The target is a bacterial DUF2750 domain-containing protein.

Target sequence: MSGKEFNLEDDNEILKINSPKVSLEGPFTVVYKNLDERWAIVAINWDGEPRLGMRWFWANGGNPFSSGHPTWLVIPPSLSKGVLSSLPLDHSFATKVDDFLSEKLSGDSFR

Starting binder: SLEGVKIKVEKTDDDQMIGVALDENGKVLLLLASDLKDPSKPEVHPAFMTEYSEEFLKALIKAMGVDPDDVKIPRPKQ

Predicted starting complex, target first:
Amino acid sequence: MSGKEFNLEDDNEILKINSPKVSLEGPFTVVYKNLDERWAIVAINWDGEPRLGMRWFWANGGNPFSSGHPTWLVIPPSLSKGVLSSLPLDHSFATKVDDFLSEKLSGDSFR
Amino acid sequence: SLEGVKIKVEKTDDDQMIGVALDENGKVLLLLASDLKDPSKPEVHPAFMTEYSEEFLKALIKAMGVDPDDVKIPRPKQ
């Protein structure tokens, strides 16, 4: 648990959340961040599968945590299309994220 | 549940639940993550993907099996 507040204007503050290593590869990119409500969505591999990850960044270190380390709430794949379609993303970027979730592109494509 | 709004609730591995309110096109309007490990202290974390609606929030909290009057909802300000 951390009392430190994340600087969400810096994507590196979001992307450094890469625990637990046994399950998570990435994050590969920030898909969306809501600075006012302090939550973000990233693209990750979770147990070898492409997923959207979500996290809240409130002043008390936010949610979720795993074993005291910040981590990602894995959005179930059945919900990912509805979440992605709700975000105000550039069309080509949204298509790229959808291709990642459909395994047409790897996470390395976001480099 | 509101007219034309579909609610889905799914359980995660860590005793959390994700609830979503969807419009008729499948777009997520509101997502809630809940920590129900202690039923005496339920907590939900909302992400509004459209404009805030207390009506949607209360409906989704109820659909997740939580009394909106008994739930803690952390806020961005501290």

All structures and outcomes here are computed predictions of binding, and none has been measured.

The first candidate carries L31M and is disfavored by the calculation. On the binder's third strand, L31 rests against target M54 and W56. Methionine keeps the contact with M54 but loses the tryptophan, which suggests that branched leucine fills this hydrophobic spot better than a flexible, unbranched chain. The starting design remains the incumbent, the best design so far.

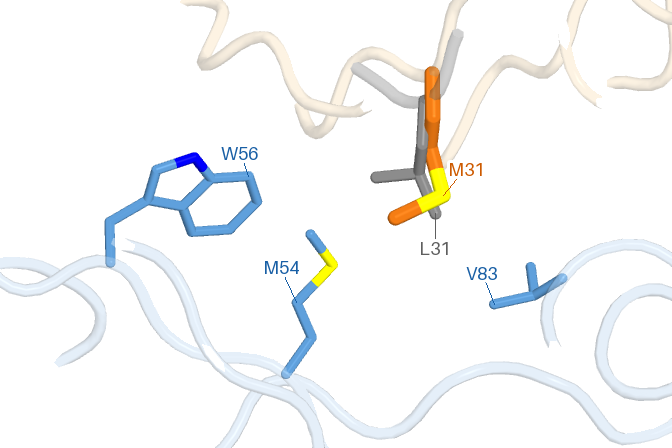
L31M, with the old side chain in gray, the new one in orange, and target M54, W56 and V83 in blue. Throughout, dashed lines are the polar contacts of just the one model drawn; the text follows the consensus of the predictions, so the two can differ.

With E10S, the modelled interaction gets much weaker. E10, on the binder's first strand, lies across target P76 and L79 and hydrogen-bonds to target S78. Serine only grazes the proline and leucine and loses the bond, while the binder's own P76, in its C-terminal loop, comes away from target R38 and W58. Serine is probably too short to stand in for glutamate, though the distant losses may share the blame. The mutation is dropped.

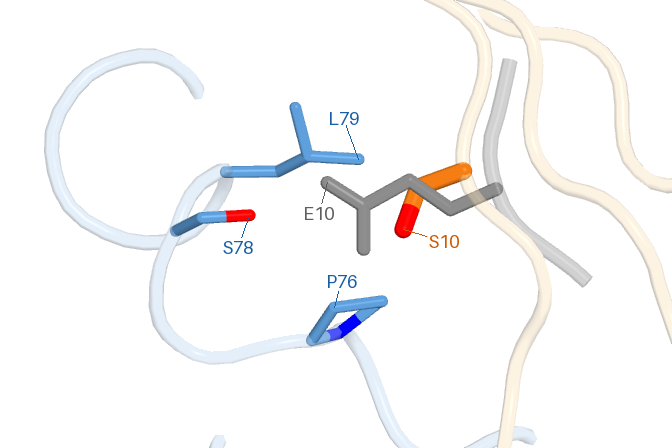
E10S beside target P76, S78 and L79.

K27A and A47L together are expected to reduce affinity sharply. In the incumbent, loop residue K27 only brushes target G82, S85 and S86, while A47, on the binder's fourth strand, sits against target W39. The candidate cannot be placed on the target with confidence, so there are no new contacts to read. Leucine may crowd a space suited to alanine's methyl group, but the two effects cannot be separated, and neither mutation is kept.

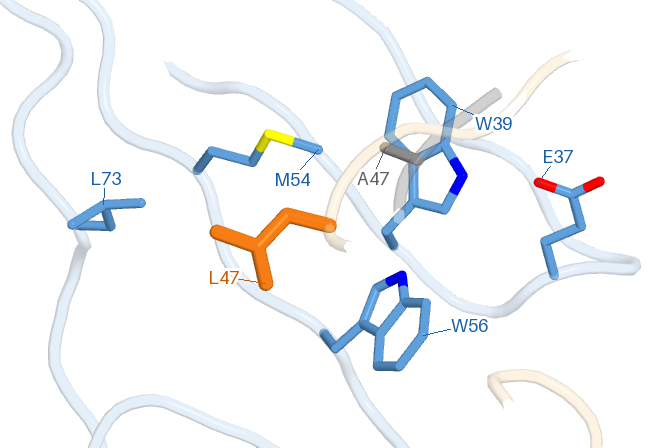
A47L among target E37, W39, M54, W56 and L73.

The calculation strongly disfavors the next mutation, K8L. On the binder's first strand, K8 leans on target L79, and with leucine there no reliable bound arrangement emerges. Lysine can offer its carbon chain to a hydrophobic neighbor while leaving its charge in water, which may suit this position. The contact alone does not explain so large a setback. K8 stays.

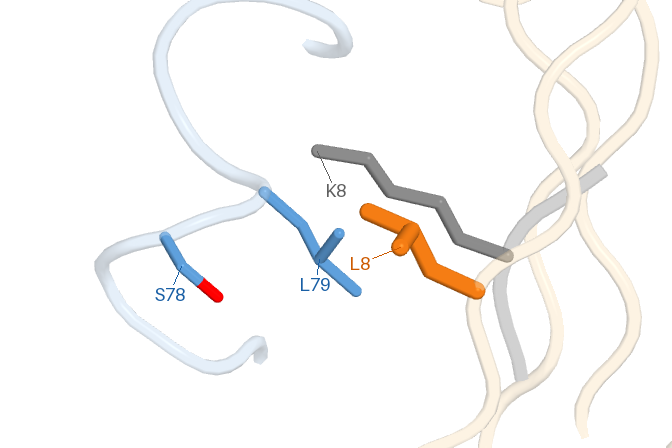
K8L next to target S78 and L79.

Pairing A47W with P74V makes the modelled interaction far weaker. Binder A47 meets target W39 and binder P74, in the C-terminal loop, meets target W58, but the mutant has no dependable placement. Both candidates that enlarge position 47 have now fared this way, which points to limited room beside W39. Each carries a second mutation, however, so that remains an inference. The incumbent is unchanged.

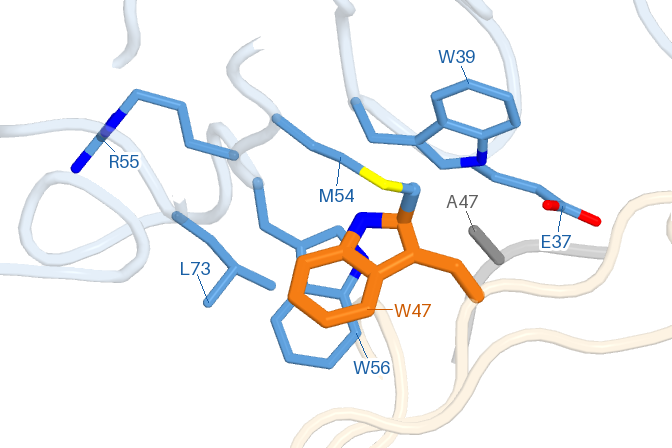
A47W with target E37, W39, M54, R55, W56 and L73.

L31F is expected to reduce affinity. Phenylalanine retains leucine's contacts with target M54 and W56 and also reaches target L73 and V83. Elsewhere, though, binder P76 loses its hold on target E37, R38 and W58. The rigid ring may gain its new neighbors by shifting how the binder sits, so more local contact need not mean a better overall fit. Leucine is retained.

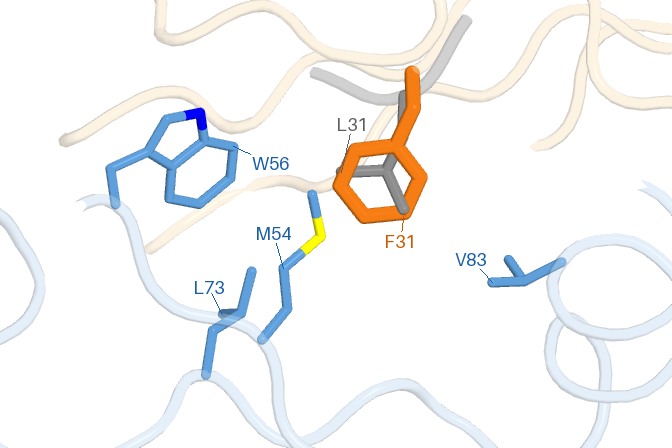
L31F amid target M54, W56, L73 and V83.

The candidate with E10N is disfavored by the calculation. Asparagine still touches target P76, but gives up glutamate's contact with target L79 and its hydrogen bond to S78. As with serine, binder P76 also parts from target R38 and W58. Keeping some of the local packing may be why asparagine costs less than serine in this design. E10 remains in place.

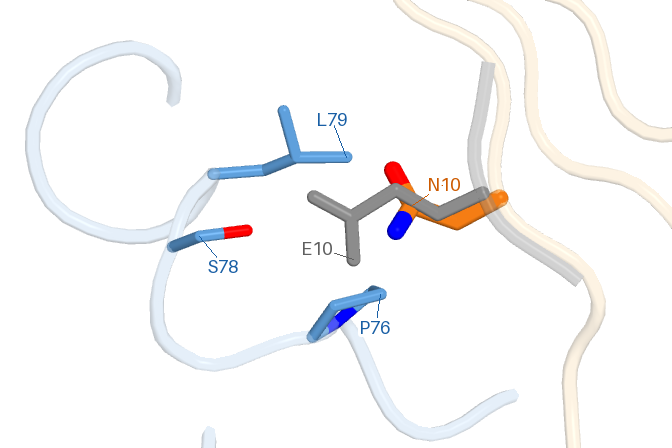
E10N alongside target P76, S78 and L79.

With T12V and P74K, the modelled interaction gets stronger. On the binder's first strand, T12 touches target L73, and valine, which has a methyl in place of the hydroxyl, touches target P76 as well. That plausibly suits this nonpolar patch. Lysine at binder position 74 lies against target W58, as proline did. Elsewhere, binder F48 and M49 gain backbone hydrogen bonds to target E37, with M49 also packing against it, while binder P76 loses target R38. Neither mutation can be credited alone, and both pass into the new incumbent.

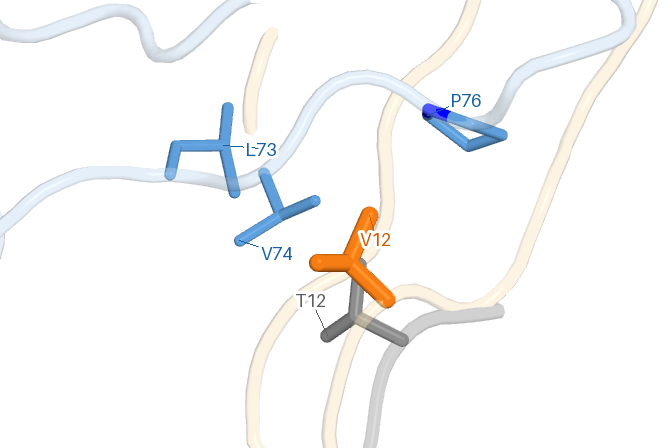
T12V near target L73, V74 and P76.

H45L combined with P76L is strongly disfavored by the calculation. H45, on the incumbent's fourth strand, nestles against target W56, W58 and N63 and hydrogen-bonds to W58. Binder P76 contacts target E37 and W58. The double mutant yields no trustworthy complex. Leucine has neither histidine's flat ring nor its hydrogen-bonding nitrogens, and replacing proline may loosen the loop, so either mutation could be responsible. Both are discarded.

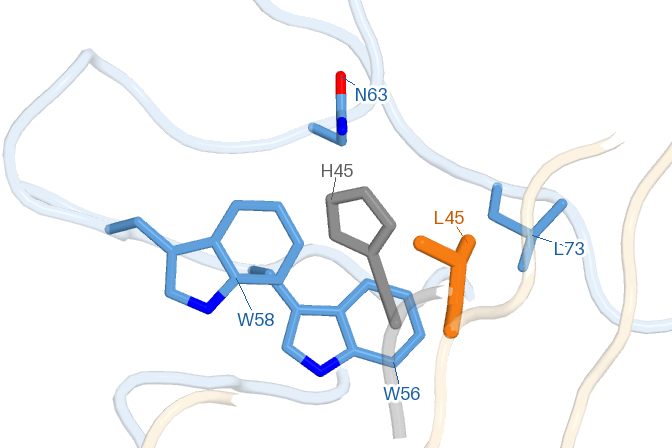
H45L with target W56, W58, N63 and L73.

The next candidate, Q16Y with L57E, is expected to enhance affinity. On the binder's second strand, Q16 contacts only target L73. Tyrosine keeps that contact, extends to target N63 and P64, and hydrogen-bonds to N63, a fitting role for a broad ring with a polar tip. Binder K27 also settles against target S85, and binder V28 gains packing and a backbone-to-backbone hydrogen bond with target G82. In exchange, binder I18, V28 and F48 lose packing against target L79, S86 and W39, respectively.

Position 57, in the binder's first helix, makes no lasting target contact as leucine or glutamate. Tyrosine is therefore the more visible explanation, although this candidate does not isolate it. The pair is carried forward in the new incumbent.

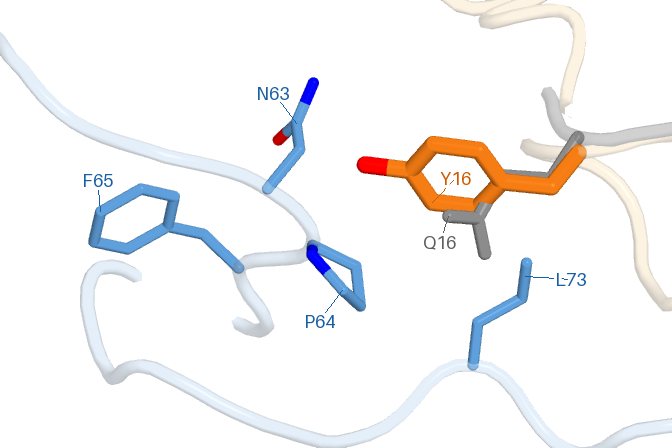
Q16Y beside target N63, P64, F65 and L73.

Y16M together with H45I weakens the modelled interaction. Methionine at binder position 16 only skims target L73, giving up tyrosine's contacts with target N63 and P64. Isoleucine at 45 still packs against target W56, W58 and N63, but cannot make histidine's hydrogen bond to N63. Binder D35 loses its bond to N63 too. The loss of polar partners around this target asparagine is a likely cause, with each mutation's share unknown. The incumbent keeps Y16 and H45.

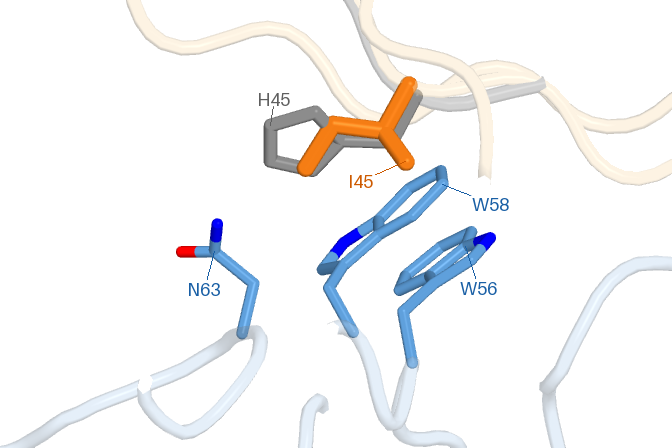
H45I next to target W56, W58 and N63.

E10T leaves predicted affinity about the same. In this incumbent, E10 touches target P76 and hydrogen-bonds to S78. Threonine lacks that bond and makes only glancing contact with target P76 and L79, and binder K8 slips off L79 as well. The contacts do not explain why this is tolerated when serine and asparagine are not, although those were tested in the starting design. The S78 bond appears dispensable here, but with no gain the incumbent stands.

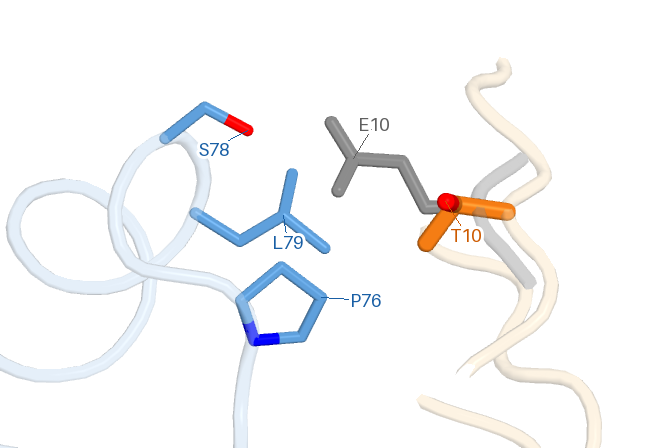
E10T near target P76, S78 and L79.

The calculation disfavors R75Y. Whether arginine or tyrosine, this residue of the binder's C-terminal loop hardly reaches target W58. The only other difference is that binder K27 moves from target S85 to S86, so the contacts offer no clear reason for the result. An effect on the loop's shape or charge is possible. R75 is kept.

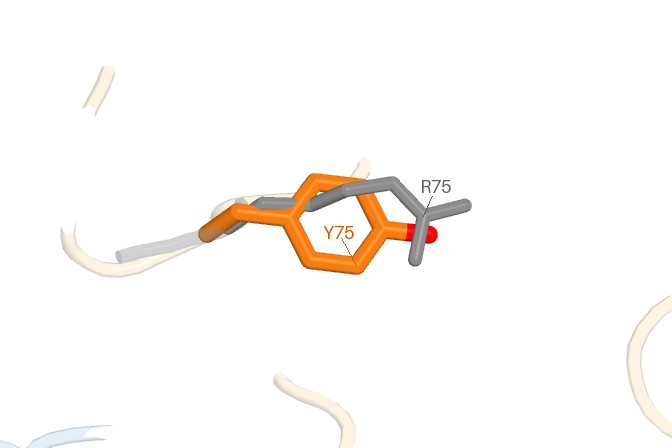
R75Y, with no target residue close enough to be drawn.

With F48Y, the modelled interaction is essentially unchanged. On the incumbent's fourth strand, F48 has only marginal contact with target E37 and W39. Tyrosine packs against E37 and makes a backbone hydrogen bond to it, which does not require the added hydroxyl. Binder I18 gains target L79, binder Y16 stops packing against target N63, and binder K27 trades target S85 for S86. These shifts may simply cancel, and the mutation is not adopted.

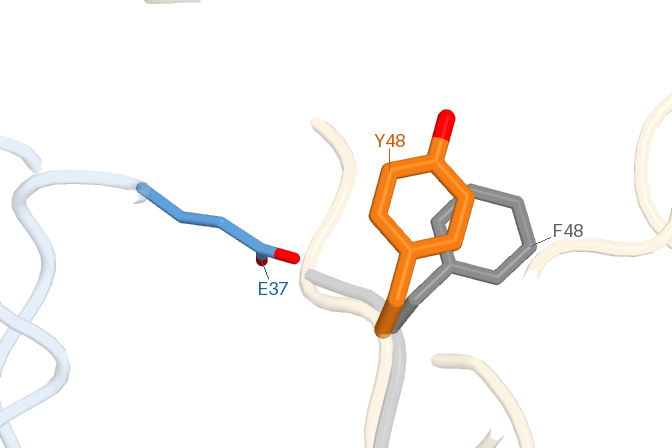
F48Y beside target E37.

I18L and L22Q, both on the binder's second strand, are together expected to reduce affinity. Leucine at 18 keeps isoleucine's contact with target L73 and adds target P76. Binder L22 has no persistent target contact, and glutamine there just brushes target G82. Nothing in these contacts accounts for the decline. The cost may lie within the binder, since β-branched isoleucine suits a strand and L22 may support the fold. Neither mutation goes forward.

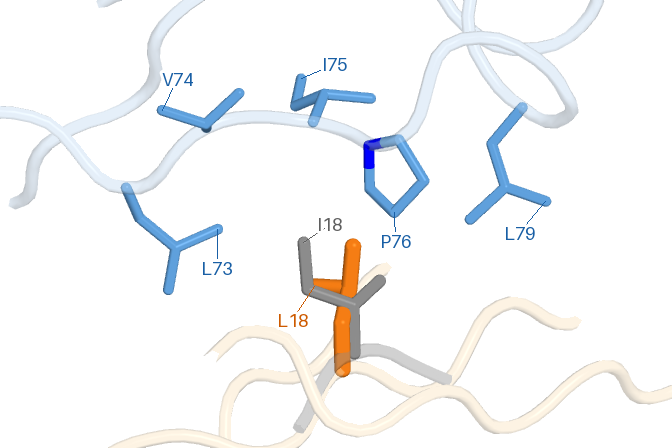
I18L among target L73, V74, I75, P76 and L79.

Y16L makes the modelled interaction weaker. Leucine holds on to target L73 but loses tyrosine's packing against target N63 and P64 and its hydrogen bond to N63. New contacts from binder I18 to target P76 and from binder K27 to target S86 do not compensate. This single mutation shows that tyrosine itself matters to the prediction, probably because it spans from L73 to N63 as glutamine, methionine and leucine do not. Y16 stays.

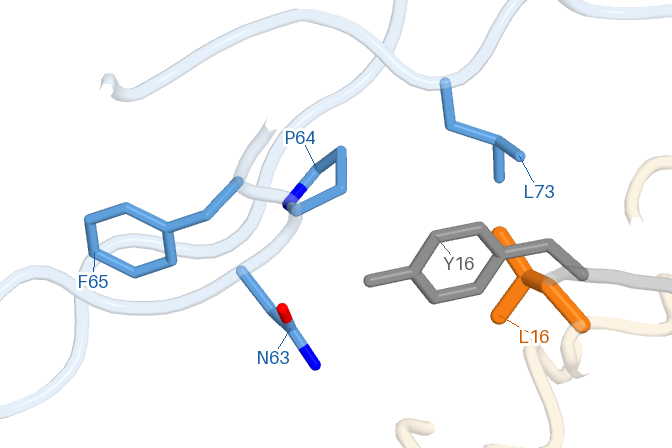
Y16L with target N63, P64, F65 and L73.

K74F is favored by the calculation. Both lysine and phenylalanine at this binder loop position lie against target W58, but an aromatic ring plausibly offers the indole a broader, firmer surface than a flexible charged chain does. Binder H45 also gains a hydrogen bond to W58, and binder P76 picks up target D36. The candidate becomes the incumbent.

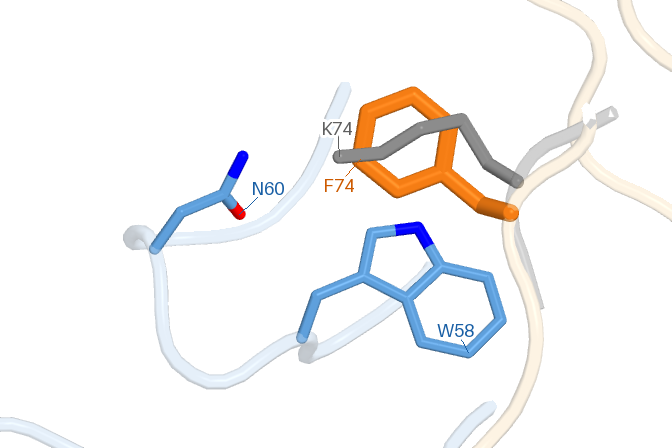
K74F next to target W58 and N60.

That incumbent is the best design overall. It carries T12V, Q16Y, L57E and P74F, the last by way of lysine. Its interface is modelled with confidence, and its predicted interaction is far stronger than that of the starting design.

Final binder: SLEGVKIKVEKVDDDYMIGVALDENGKVLLLLASDLKDPSKPEVHPAFMTEYSEEFEKALIKAMGVDPDDVKIFRPKQ

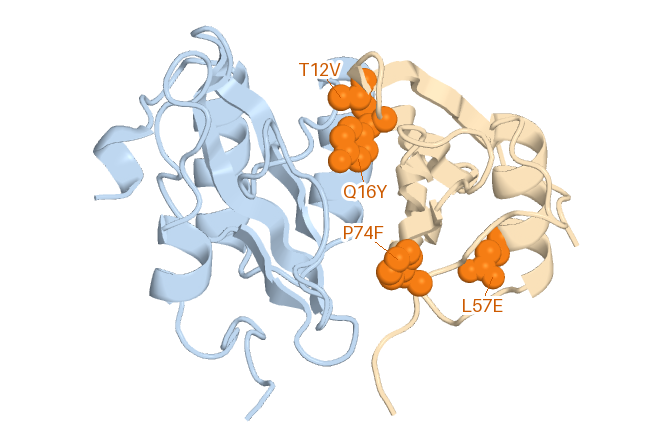
The final complex, with the target in pale blue, the binder in pale orange, and side chains that differ from the start as orange spheres.

The predictions favor a binder whose strands cover the target's hydrophobic surface with side chains of closely matched size. Binder L31 lies on target M54 and W56, with binder A33 also on W56, and binder A47 and M49 meet target W39. Binder V12 and I18 cover target L73, and binder K8, E10 and V20 cover target L79. Backbone hydrogen bonds tie binder V28, P46 and F48 to target G82, W56 and E37, respectively.

Around target N63 and W58, the calculation prefers rings: tyrosine at binder position 16 and histidine at 45, which both pack and hydrogen-bond, and phenylalanine at 74. Binder D35 adds a polar partner for N63. At binder position 10, glutamate reaches target S78, and threonine is tolerated in a later design.

The predictions argue against methionine or phenylalanine at binder position 31, leucine at 8, serine or asparagine at 10, aliphatic side chains at 16 and tyrosine at 75. Bulk at 47 and aliphatic replacements at 45 also look unfavorable, though that evidence comes only from paired mutations.